# Editing a nanobody against an Acetobacteraceae tautomerase family protein

The target is a tautomerase family protein from Acetobacteraceae, and the binder is a 112-residue nanobody (VHH). All structures and binding effects here are computed, and none come from measurements.

Target sequence: MPFAHIILSGSKIDERVKTSIRESVERFLIDILGNSPQFLSVLIQEVPCGDWHIGGHVPGFSAYAHVRVTEGRTTEEARAKFIAALYEAFVILAGGTLSEATYIVVEEMPANSWGFGGITQKIRKQMK

Starting nanobody: EVQLVESGGGLVQAGGSLRLSCVASGIIIETDFIAWYRQPPGNERDWVATIFNDFERYADSVKGRFTVSRDNAKNTLYLQMNSLEPEDTATYYCWDLSKDIWGQGTLVTVSS

The site is helical, with a hydrophobic patch (V17, F28, I32, A85, A89, I92, L93) bordered by polar and charged residues (R16, S20, E23, S24, R27, D31, E88). Numbering is sequential along each chain, with no antibody scheme. Each candidate is compared with the parent sequence, the best design up to that point.

## E56→W and D100→E

This pair is predicted to be unfavorable for binding. In the parent, CDR2's E56 has no steady contact and CDR3's D100 only grazes target K81. The candidate cannot be placed reliably, so the cause is unclear.

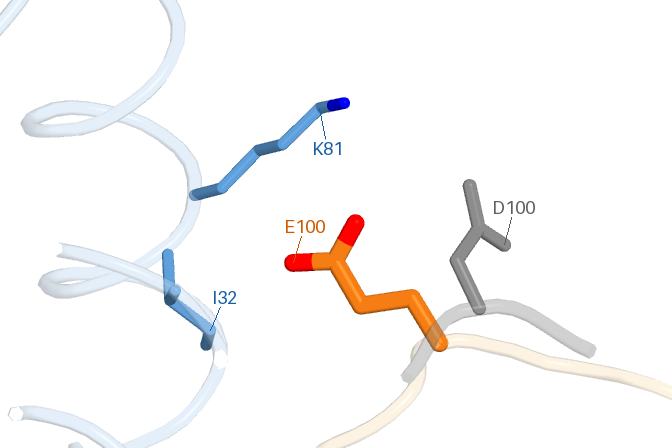
D100→E beside target I32 and K81, with the old side chain gray, the new one orange and target residues blue. Here and below, any dashes link polar atoms that lie close in one sampled model; the discussion ignores those that don't recur across predictions.

## N53→Y and L97→W

These substitutions sharply reduce predicted affinity. CDR2's N53 hydrogen-bonds to target S20 and E23, while CDR3's L97 rests against target F28. Two bulky rings may crowd those surfaces, but no dependable pose emerges to check that.

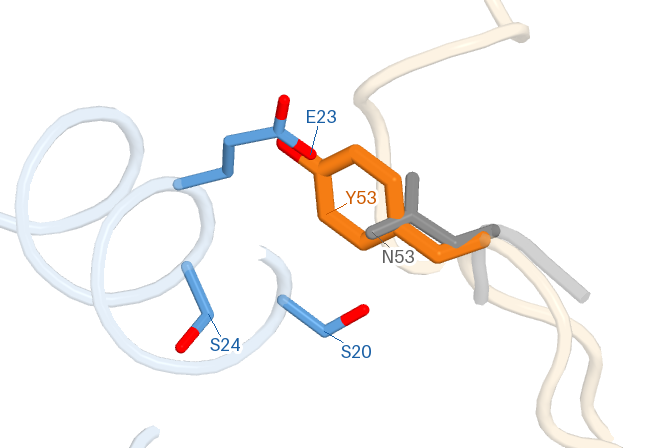
N53→Y overlaid on the parent's pose, with target S20, E23 and S24.

## F55→R and R57→A

Following these CDR2 edits, modelled binding is essentially unaltered. F55 covers target R16, V17, S20 and L93, whereas arginine just brushes R16 and S20. Alanine gives up R57's faint touch on target I92. The contacts don't explain why these losses cost so little, and the parent stays.

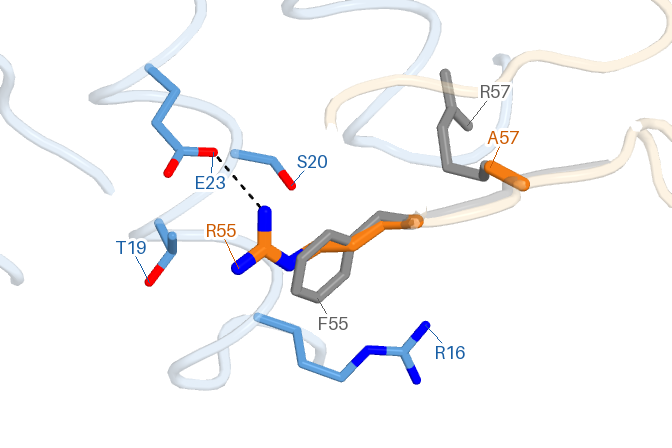
F55→R and R57→A, with the parent overlaid on the new pose, near target R16, T19, S20 and E23.

## R57→E and L97→N

This combination is predicted to be strongly unfavorable, and its pose is uncertain. It reverses a charge near target I92 and puts a polar amide where leucine meets target F28. Either could be responsible.

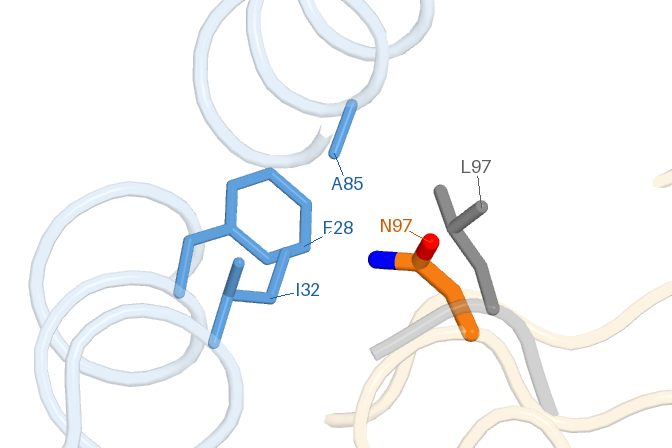
L97→N overlaid on the parent's pose, with target F28, I32 and A85.

## D100→R

The D100→R substitution enhances predicted affinity. Aspartate only skims target K81, but the longer, positive arginine forms a salt bridge with target E88. Binder W95 also gains a hydrogen bond to E88. Pairing up that carboxylate apparently outweighs the lost salt bridge between binder D32 and target R27. This candidate becomes the parent sequence.

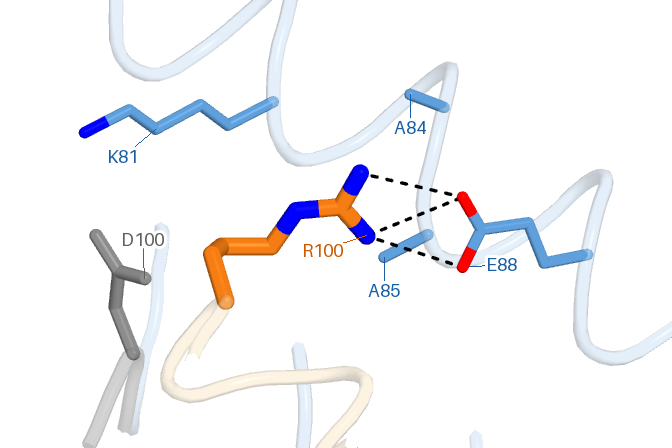
D100→R with target K81, A84, A85 and E88.

## T31→S and S98→T

With these edits, computed binding is about the same. CDR1 position 31 hydrogen-bonds to target R27 through the backbone, so serine preserves that link. In CDR3, threonine keeps S98's contacts with target F28, D31 and I32, though not its hydrogen bond to D31. Neither edit is kept.

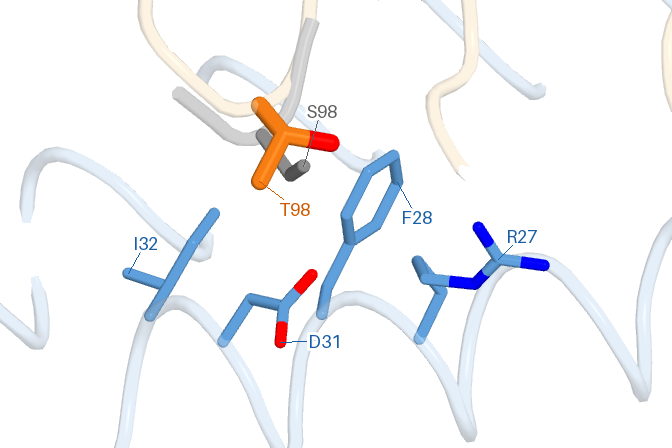
S98→T with target R27, F28, D31 and I32.

## N53→R and R57→K

This CDR2 pair is predicted to be favorable. Position 53 trades a hydrogen bond to target E23 for a salt bridge, although it now lies near the like-charged target R27. Lysine keeps the contacts R57 now makes with target I92 and L93, but drops the G95 contact and a hydrogen bond to the L93 backbone. Binder F55 also leaves target V17.

The salt bridge is the likeliest benefit, but the edits aren't tested separately. Both are carried forward.

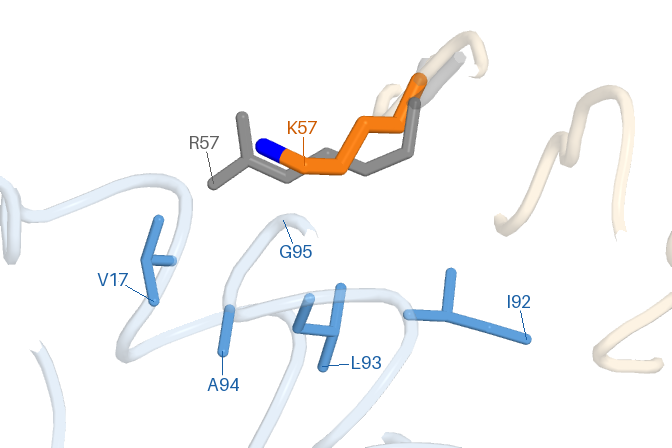
R57→K with target V17, I92, L93, A94 and G95.

## F33→N

The F33→N substitution greatly reduces predicted affinity. This CDR1 ring lies against target S24, A89, I92 and L93, while asparagine offers only a hydrogen bond to S24. Binder Y37 gains a hydrogen bond to target E88, but such adjustments seem poor compensation for uncovering the hydrophobic patch.

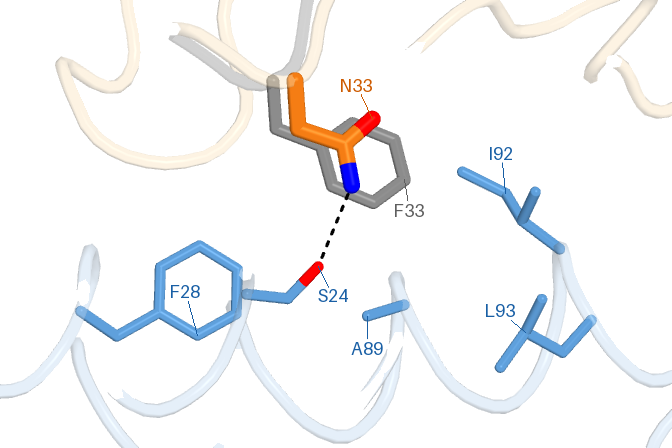
F33→N with target S24, F28, A89, I92 and L93.

## D32→T and F55→I

After these edits, modelled binding is reduced. Threonine removes the like-charge pairing of CDR1's D32 with target D31 and makes no steady contact. Isoleucine reaches target R16 and V17 and keeps S20, but loses L93. Binder K99 also loses its salt bridge to target D31, and binder R100 leaves target A85. Those indirect losses may matter, though neither edit can be singled out.

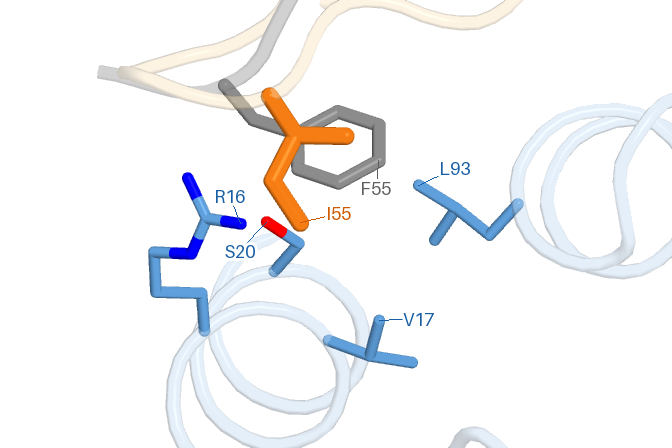
F55→I with target R16, V17, S20 and L93.

## L97→W

On its own, L97→W is predicted to be highly unfavorable. Leucine now nestles among target F28, E88, A89 and I92, and tryptophan yields no trustworthy pose. The indole is probably too large for this space, which could also explain the earlier result with N53→Y.

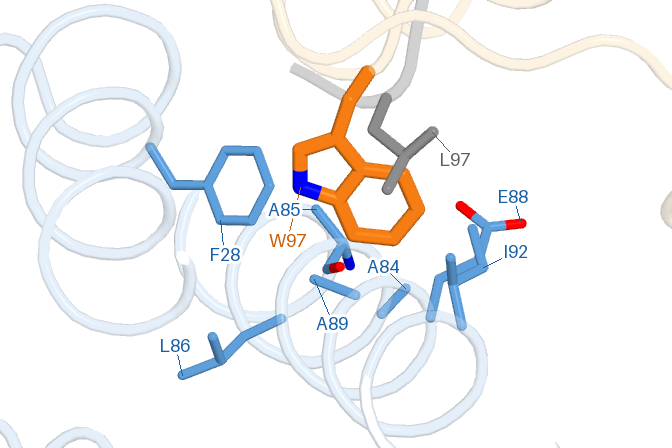
L97→W overlaid on the parent's pose, with target F28, A84, A85, L86, E88, A89 and I92.

## F33→I and F52→G

These substitutions reduce predicted affinity. Isoleucine touches only target S20 and L93, and glycine gives up the contacts of CDR2's F52 with target E23 and S24. The nanobody shifts, bringing its A35 and Y37 onto target I92 while its R53 and K57 lose contacts. The two rings may help hold the orientation.

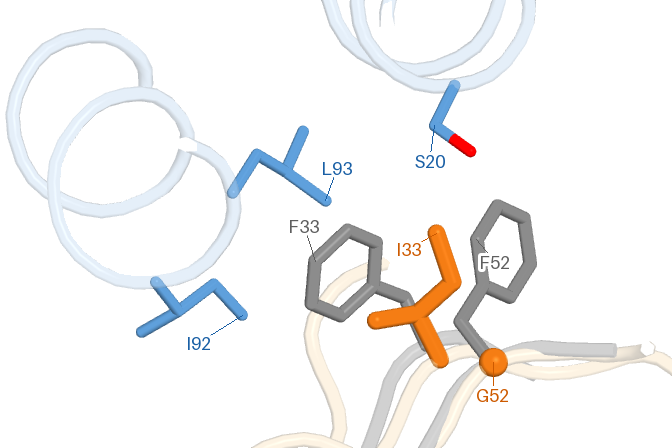
F33→I and F52→G, with the parent overlaid on the new pose, near target S20, I92 and L93.

## I29→V and F55→L

Following this pair, computed binding is enhanced. CDR1 position 29 has no steady contact either way. Leucine moves position 55 from target S20 and L93 to R16 and V17, and binder F52 picks up S20. Leucine may suit that edge better than a rigid ring, though an indirect effect of valine can't be excluded. Both edits join the parent sequence.

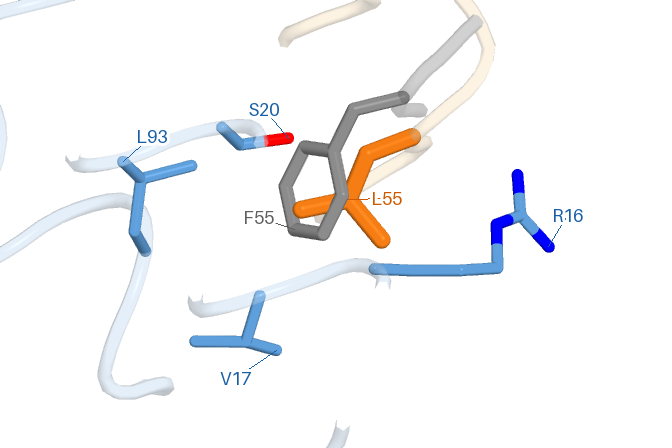
F55→L with target R16, V17, S20 and L93.

## D32→S and L97→G

This pair is predicted to be unfavorable. Serine removes the like-charge pairing with target D31 but has no steady partner. Glycine replaces leucine's snug fit with glancing contacts to target F28, I32 and A85, and binder W95 loses its hydrogen bond to target E88. A cavity at 97 is a plausible cost, though serine may contribute.

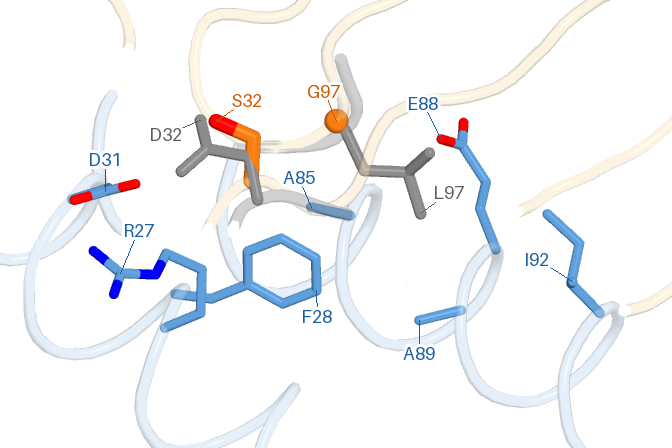
L97→G and D32→S with target R27, F28, D31, A85, E88, A89 and I92.

## L55→R

The L55→R substitution severely reduces predicted affinity and leaves the pose unresolved. Leucine sits against target R16 and V17, so repulsion from R16 is conceivable. However, arginine here was tolerated alongside R57→A in the starting sequence, so any penalty seems to depend on context.

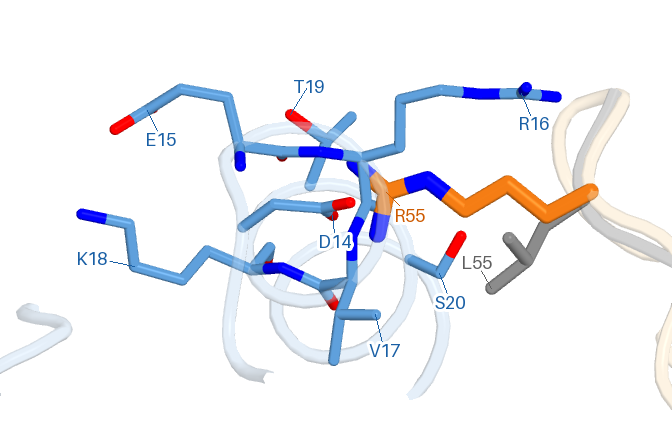
L55→R overlaid on the parent's pose, with target D14 through S20.

## R53→H and K57→D

With these edits, modelled binding drops steeply, and no reliable pose is found. In the parent, R53 forms a salt bridge with target E23, and K57 lies along target I92 and L93, now hydrogen-bonding to the L93 backbone. Histidine is shorter and mostly neutral, while aspartate cannot donate that hydrogen bond, so both interactions are probably at risk.

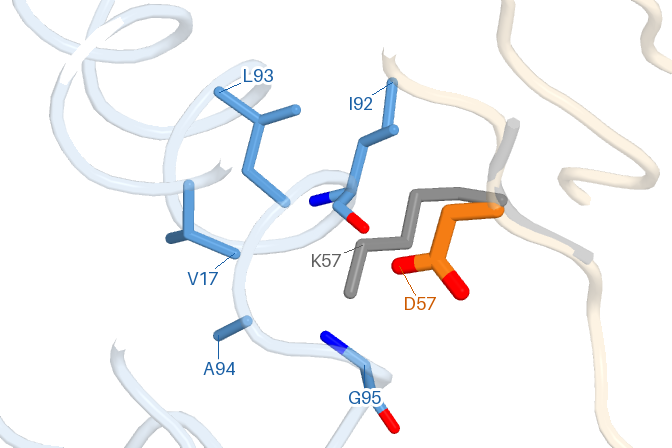
K57→D overlaid on the parent's pose, with target V17, I92, L93, A94 and G95.

## D32→I

D32→I is predicted to be unfavorable. Isoleucine removes the like-charge pairing with target D31 and leans on target R27, which looks attractive locally. But binder F33 loses target F28, and binder S98 loses target I32. Aspartate may help position the loops, which would fit all three candidates that replace it.

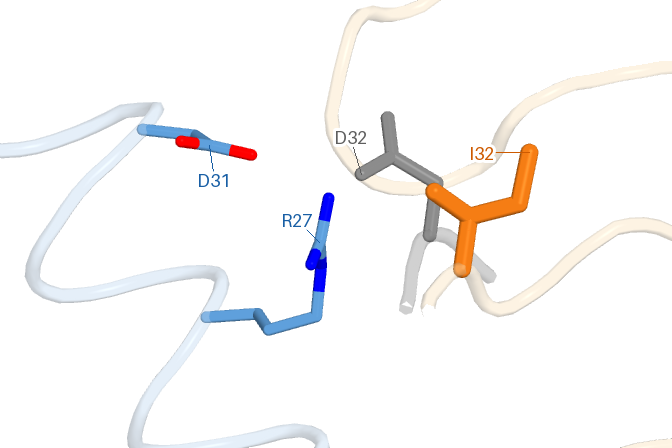
Binder D32→I with target R27 and D31.

## The resulting design

The best design carries I29→V, N53→R, F55→L, R57→K and D100→R. It is predicted to bind far better than the start, with a confidently modelled interface.

Final sequence: EVQLVESGGGLVQAGGSLRLSCVASGIIVETDFIAWYRQPPGNERDWVATIFRDLEKYADSVKGRFTVSRDNAKNTLYLQMNSLEPEDTATYYCWDLSKRIWGQGTLVTVSS

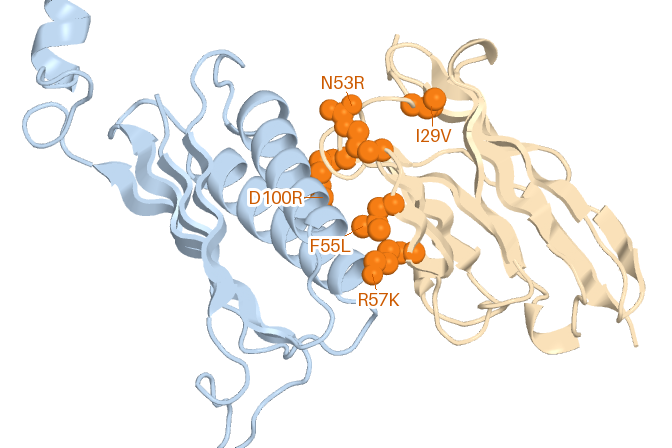
The whole final complex, with the target pale blue, the binder pale orange and side chains that differ from the start as orange spheres.

## What this target wants

The predictions favor hydrophobic cover for target F28, A89 and I92, supplied by an aromatic ring at binder 33 and leucine at 97. Binder F52 lies over target S20, E23 and S24, with L55 against target R16 and V17.

Around that core, they favor positive side chains facing the target's acids: R100 to E88, R53 to E23 and K99 to D31, with R100 the only one isolated by a single edit. Binder Y37 and W95 add hydrogen bonds to target E88, S98 bonds to target D31, and K57 reaches the target's L93 backbone.

The models argue against asparagine at binder 33, tryptophan at 97 and, in the final context, arginine at 55. Paired edits also warn against acids at 57, shrinking 52, and glycine or asparagine at 97. They favor keeping binder D32, despite its like-charged neighbor on the target.